The target is a bacterial DUF4365 domain-containing protein.

Target sequence: MFDYGIDGEVEFRDNSGQPSGRKIYVQLKSGNSYLRTRRSDGREIFDVKHERHLEYWLSQPVDVFLVIRQTDERTGEQTIRWMNVTSYLKNRSDKQSRQIVFDGEPLTMKAVWTLRDDYFPRRSSS

Starting nanobody, numbered sequentially along the chain: QVQLVESGGGLVQAGGSLRLSCAASGSTEPFQWMGWYRQAPGKQRELVAAILLEGLTIYADSVKGRFTLSRDNAKNTVYLQMNSLKPEDTAVYYCNVITRYEYWGQGTQVTVSS

Folding the sequences together gives this model.
Amino acid sequence: MFDYGIDGEVEFRDNSGQPSGRKIYVQLKSGNSYLRTRRSDGREIFDVKHERHLEYWLSQPVDVFLVIRQTDERTGEQTIRWMNVTSYLKNRSDKQSRQIVFDGEPLTMKAVWTLRDDYFPRRSSS
Amino acid sequence: QVQLVESGGGLVQAGGSLRLSCAASGSTEPFQWMGWYRQAPGKQRELVAAILLEGLTIYADSVKGRFTLSRDNAKNTVYLQMNSLKPEDTAVYYCNVITRYEYWGQGTQVTVSS
């Protein structure tokens, strides 16, 4: 299946606004059909059609983030959430599941700052 | 209501450059997304580049290293500098902006001749 978005690359800028060389890859999904509520626990699930897609994400040289854009059908309002799917896949107990529990957070300035701080932690002199 | 004014398209020879502009006005809300999509005849619309908030810029693989997206926050304007243009870059380029809602520009034609 061809996606509606394009896998893209994001390079973070450092605290001085300069290119940092630190990058992530992005898989963008736009639409309301990419997440379902799992009956057993109420969690939001992103279903992957083929296990090869999970392997592809894990094989990338940098982390892959799943970005999901949804539209509220009543109001037209847009919600954008994102999740480090590489880290999720590496840390989950069921390595063969084609269900991703989507715990993506809203794309906000705080979320971006938090992620950049993970890449560019402040160093103290000691 | 957000209003978008696009400019900068045109005809250029392969290897040349163009700079697209999209000025956004009329929003009282922060921009979550400002960027560009493109659509060639008979193809689906595809992301070219976008700035998420102030610091997160996404580029499609096909344009990395050739296109540069930048933003002038004082003018709420994004610029797409397109260098080393190829015939396969020929498309209508659409400004796309998200605040609380999604907005699209009218499109500007970019034609790259061989």

All structures and binding outcomes here are computed predictions, and none has been checked by experiment.

## Round 1

Problem: How does Tyr101→Ser, in the nanobody's CDR3, affect the design?

Solution: It scores below the starting design, which remains the working design. Tyr101 rests against target Gly76 and Glu77, whereas the serine variant yields no reliable model of the complex. Serine may be too small to cover this surface.

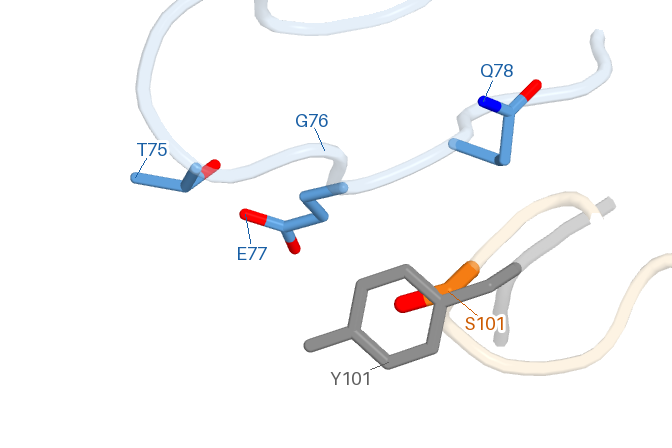
Tyr101→Ser near target Gly76 and Glu77, with the old side chain gray, the new one orange and target residues blue. In every panel, a dashed line is a polar contact in that particular model; some don't hold up in repeat predictions, and the text doesn't count them.

## Round 2

Problem: What comes of Gly55→Leu in CDR2?

Solution: The score is about level, and the change is dropped. Glycine has no stable contact, while leucine reaches target Val10 and Met109. The binder's Glu54 loses Met109, however, so the gain and loss may cancel.

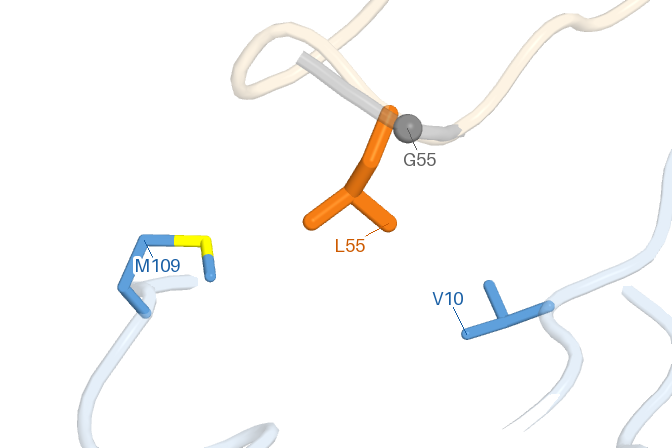
Gly55→Leu beside target Val10 and Met109, with the old binder overlaid on the new pose.

## Round 3

Problem: How do Leu56→Ile in CDR2 and Tyr101→Arg in CDR3 fare together?

Solution: The pair scores below the working design and is discarded. Leu56 normally sits against target Val10, Phe12 and Trp82, and Tyr101 against target Gly76 and Glu77. The variant cannot be placed with confidence, and either change could be responsible.

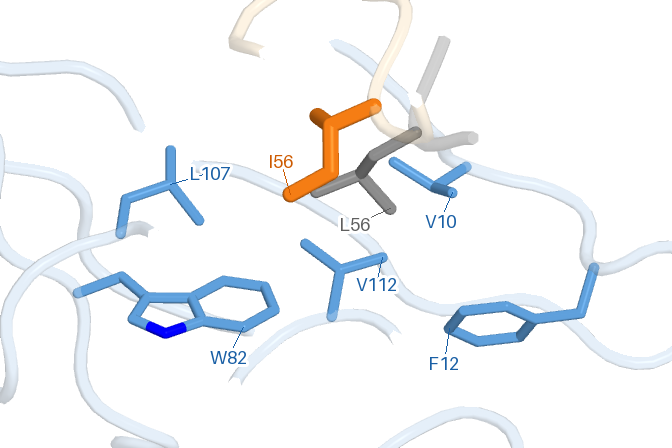
Leu56→Ile among target Val10, Phe12 and Trp82.

## Round 4

Problem: What does Gly55→Glu do in CDR2?

Solution: This variant is expected to be a stronger binder and becomes the working design. Glu55 takes over the contact with target Met109 from the binder's Glu54, and Leu56 now also reaches target Val112. Since leucine at 55 touches Met109 without benefit, the gain may come from how the loop settles against the target's helix.

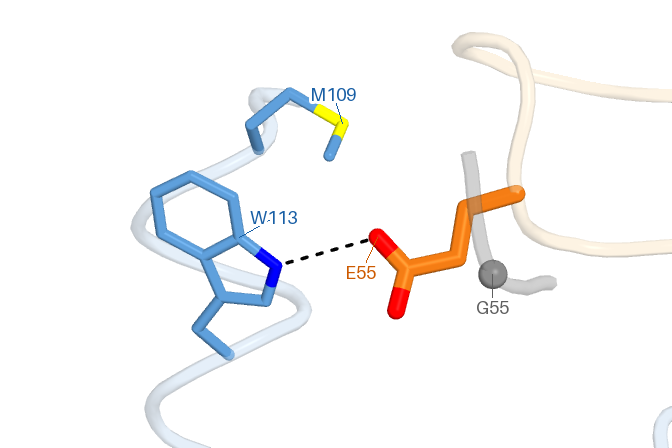
Gly55→Glu near target Met109 and Trp113.

## Round 5

Problem: What follows from Leu53→Ala in CDR2?

Solution: It scores above the working design and is kept. Alanine retains leucine's contacts with target Leu107 and Thr108 but gives up Met109. The binder's Glu54 regains Met109, Glu55 reaches target Trp113, and Gln32 forms a hydrogen bond to the backbone of target Gln78. The smaller side chain probably lets its neighbors fit better.

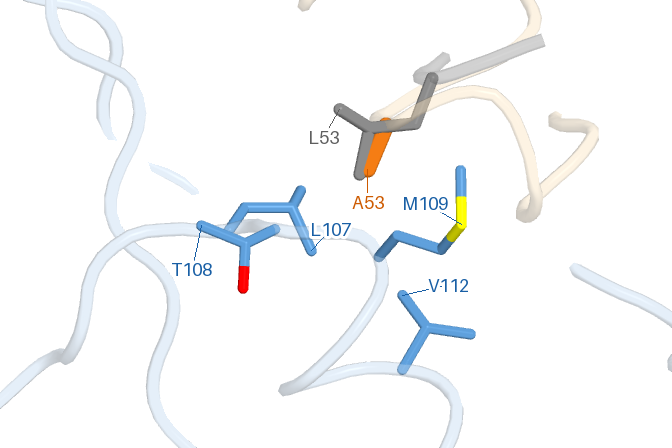
Leu53→Ala beside target Leu107, Thr108 and Met109.

## Round 6

Problem: What is the joint effect of Thr57→Ile in CDR2 and Ile98→Phe in CDR3?

Solution: Predicted binding is much the same, so neither is adopted. Position 57 only grazes the target with either side chain. Phe98 extends from target Gln78 to Arg69 and Ile80, and the binder's Leu52 and Leu56 pick up target Ile80 and Leu107, respectively. Perhaps offsetting this, Gln32 loses its hydrogen bond and Glu55 leaves target Trp113.

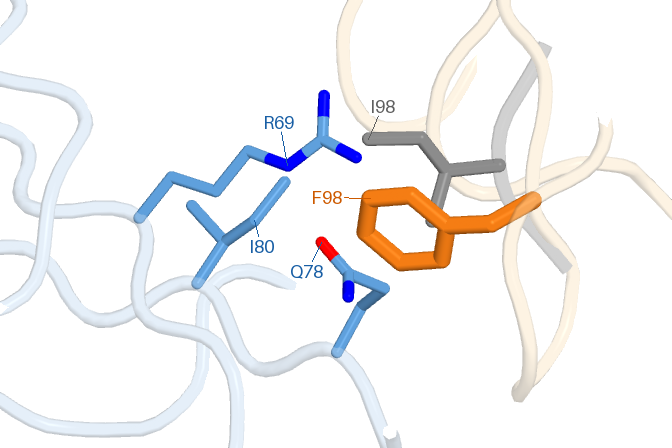
Ile98→Phe near target Arg69, Gln78 and Ile80.

## Round 7

Problem: How does the design respond to Asn96→Ser in CDR3?

Solution: It scores about the same, and Asn96 stays. Asparagine brushes target Arg69, while serine makes no lasting contact. The binder's Ile98 gains Arg69 and Gln32 loses its hydrogen bond. Position 96 appears to contribute little in this design.

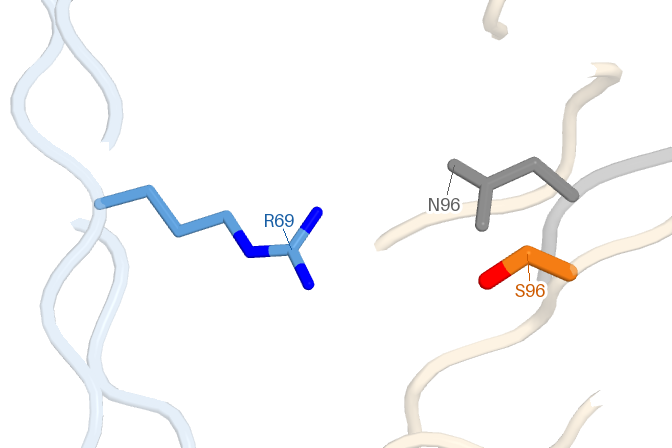
Asn96→Ser near target Arg69.

## Round 8

Problem: What happens with Gln32→Phe in CDR1?

Solution: The variant scores far below the working design and is set aside. Glutamine hydrogen-bonds to the backbone of target Gln78, which phenylalanine's ring cannot do, and Phe32 merely skims target Leu107. That bond also disappears in rounds 6 and 7 with no net cost, so a poor fit of the ring may add to the penalty.

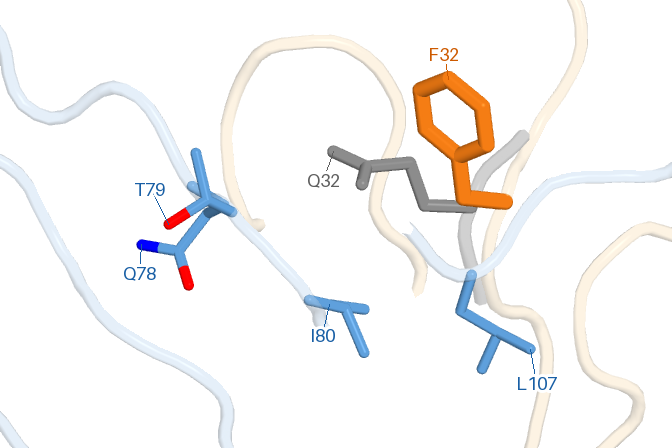
Gln32→Phe near target Gln78 and Leu107.

## Round 9

Problem: Where does combining Thr57→Ile in CDR2 with Tyr101→Arg in CDR3 lead?

Solution: A weaker binder is expected, and both changes are dropped. Ile57, like threonine, only grazes target Glu9 and Val10. Arg101 hydrogen-bonds to the backbone of target Thr75 but lacks tyrosine's packing against Gly76 and Glu77, and the binder's Gln32 loses its bond. The missing ring is a plausible cause, though the two changes are not separated here.

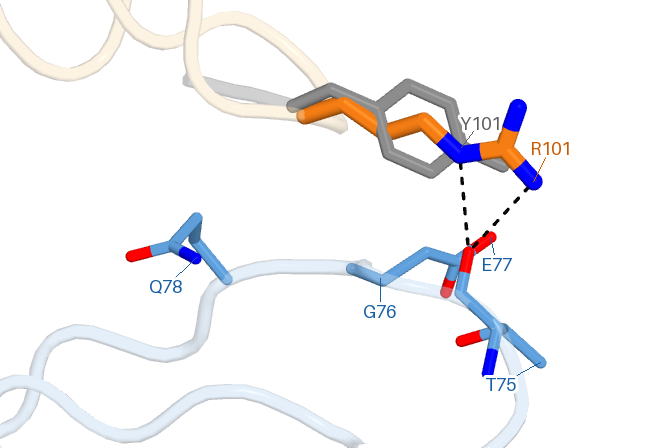
Tyr101→Arg near target Thr75, Gly76 and Glu77.

## Round 10

Problem: What is the result of Leu56→Arg in CDR2?

Solution: The score falls far below that of the working design, so Leu56 stays. Leucine nestles among target Val10, Phe12, Trp82 and Val112, while arginine gives no dependable pose. Burying a charge in this hydrophobic pocket is probably too costly.

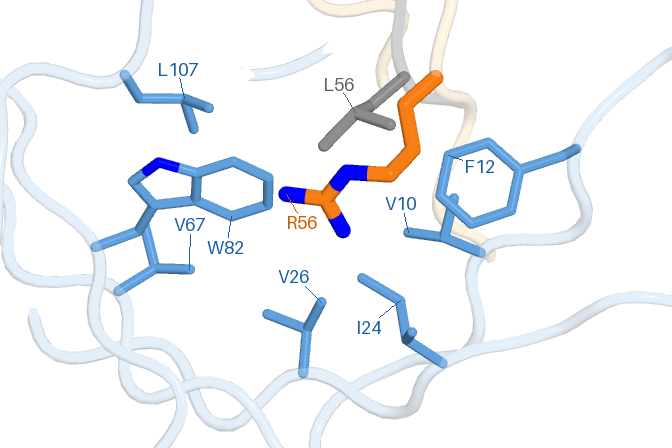
Leu56→Arg, overlaid on the earlier pose, among target Val10, Phe12 and Trp82.

## Round 11

Problem: How does Trp33→Phe in CDR1 compare?

Solution: It is expected to be a stronger binder and is carried forward. Phenylalanine keeps the contacts that tryptophan has by now with target Leu28, Arg69 and Ile80. The binder's framework Leu47 also reaches target Leu28, and Ile98 reaches Arg69. A smaller ring may let the surfaces close more snugly.

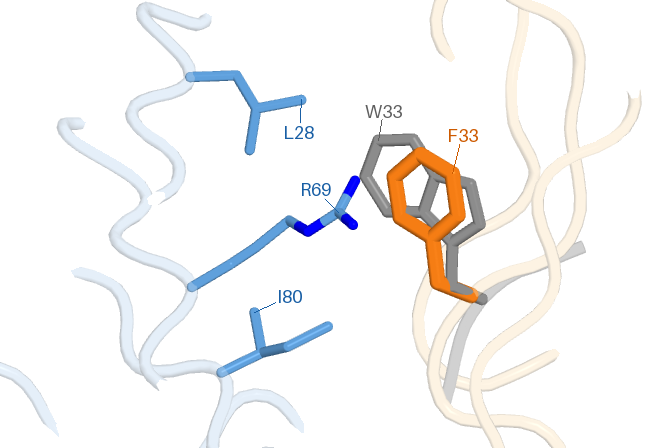
Trp33→Phe against target Leu28, Arg69 and Ile80.

## Round 12

Problem: What does Phe33→Tyr do at that same CDR1 position?

Solution: Tyrosine scores below phenylalanine, which stays. Of the three target contacts, only Ile80 survives. The binder's Leu47 loses target Leu28, while Tyr59 loses its backbone hydrogen bond to target Glu9 and Lys64 its packing there. The added hydroxyl may fit poorly and shift the binder.

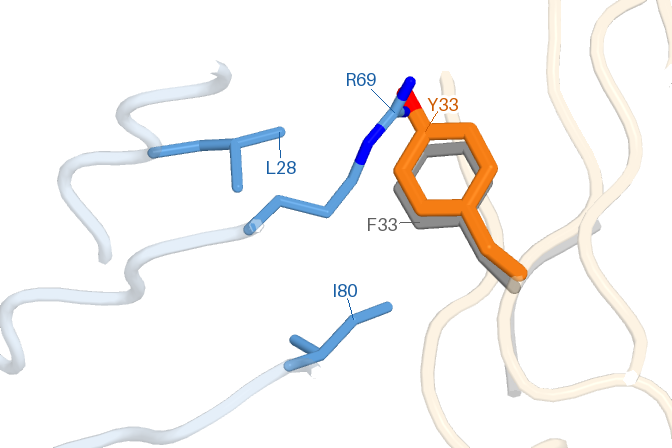
Phe33→Tyr near target Leu28, Arg69 and Ile80.

## Round 13

Problem: How does Ile98→Phe in CDR3 fare alone?

Solution: The prediction is for a weaker binder, so Ile98 is retained. The ring adds target Ile80 to isoleucine's contacts with Arg69 and Gln78. But the binder's Phe33 loses Ile80, and the hydrogen bonds from Gln32 to target Gln78 and Tyr37 to target Arg69 break. Phe98 seems to crowd its neighbors.

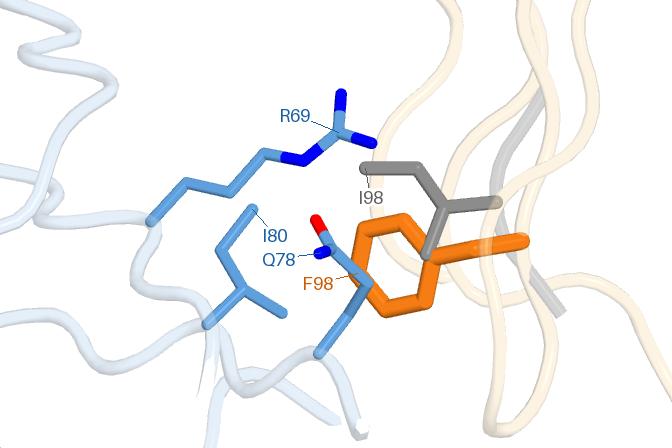
Ile98→Phe against target Arg69, Gln78 and Ile80.

## Round 14

Problem: What does Leu56→Arg in CDR2 do now that Phe33 is present?

Solution: Again it scores far below the working design and is discarded. Leucine's packing with target Val10, Phe12, Trp82 and Val112 gives way to an uncertain pose. The repeat supports the inference that this pocket excludes a positive charge.

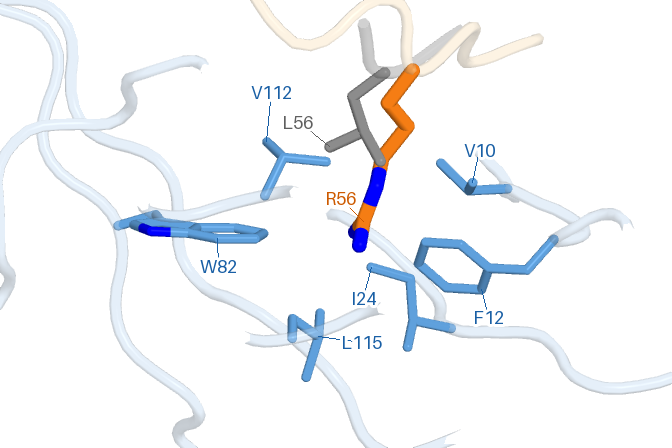
Leu56→Arg, overlaid on the earlier pose, near target Val10, Phe12, Trp82 and Val112.

## Round 15

Problem: What about Leu56→Trp in CDR2?

Solution: This scores below the working design, and leucine remains. Tryptophan keeps leucine's contacts and adds target Ile24, Leu107 and Leu115, so the contacts alone do not explain the drop. The large ring may strain the pocket or the loop.

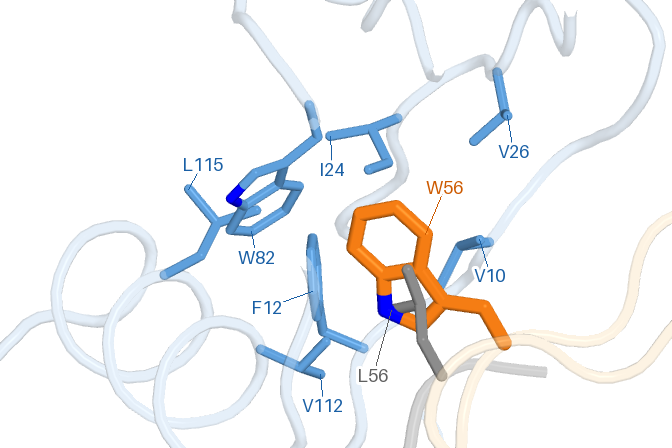
Leu56→Trp among target Val10, Phe12, Ile24, Trp82, Val112 and Leu115.

## Round 16

Problem: What do Ile58→Phe in CDR2 and Tyr101→His in CDR3 do together?

Solution: The pair scores above the working design, and both are kept. Ile58 touches target Val10 and Val26, whereas Phe58 lies across Asp7, Gly8 and Val26. His101 preserves the packing on target Gly76 and Glu77 and adds a hydrogen bond to the Thr75 backbone. The binder's Asp61 also gains a backbone hydrogen bond with target Asp7. Either change, or both, could account for the improvement.

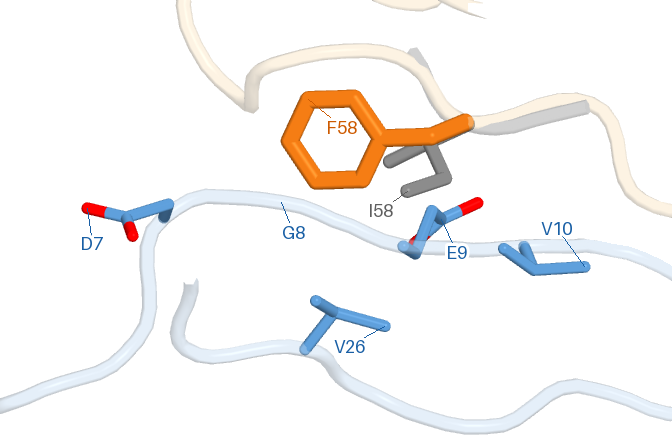
Ile58→Phe near target Asp7, Gly8, Val10 and Val26.

## The final design

The best design overall carries Trp33→Phe, Leu53→Ala, Gly55→Glu, Ile58→Phe and Tyr101→His. Its interface is modeled with confidence, and it is expected to be a far stronger binder than the starting nanobody.

Final sequence: QVQLVESGGGLVQAGGSLRLSCAASGSTEPFQFMGWYRQAPGKQRELVAAILAEELTFYADSVKGRFTLSRDNAKNTVYLQMNSLKPEDTAVYYCNVITRHEYWGQGTQVTVSS

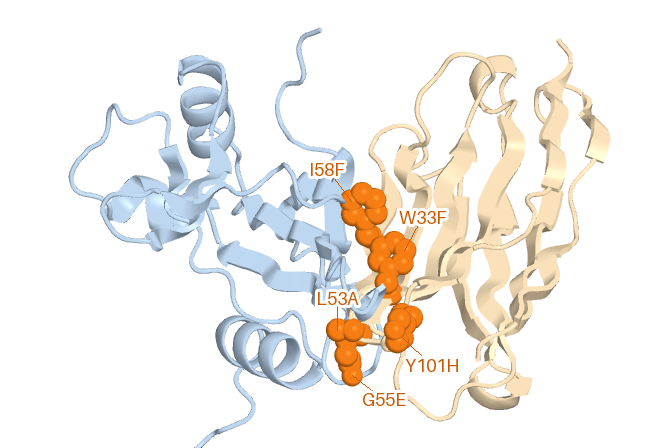
The final complex, with the target pale blue, the binder pale orange and the side chains that differ from the start as orange spheres.

## What this target wants from a binder

In CDR2, the predictions favor a medium-sized hydrophobic side chain, Leu56, in the target pocket of Val10, Phe12, Trp82 and Val112. Beside it they favor a small Ala53 against target Leu107 and Thr108, and Glu55, which in the final model packs on the helix and hydrogen-bonds to target Trp113.

Around target Arg69 and Ile80, they favor a compact nonpolar ring at binder position 33 and isoleucine at 98. The binder's Tyr37, Asn96 and Glu102 give Arg69 polar partners, the last through a salt bridge.

The models also retain hydrogen bonds to the target's backbone: binder Tyr59 and Asp61 with target Glu9 and Asp7, and binder Gln32 and Arg100 with target Gln78. Rings at binder positions 58 and 101 suit the surfaces around target Gly8 and Gly76, although Phe58 and His101 are supported only as a pair.

The predictions weigh most heavily against arginine at binder position 56 and phenylalanine at 32. They also disfavor tryptophan at 56, tyrosine at 33, phenylalanine at 98 and serine at 101. Throughout, they tend to favor side chains that leave room for their neighbors over those that simply touch more of the target.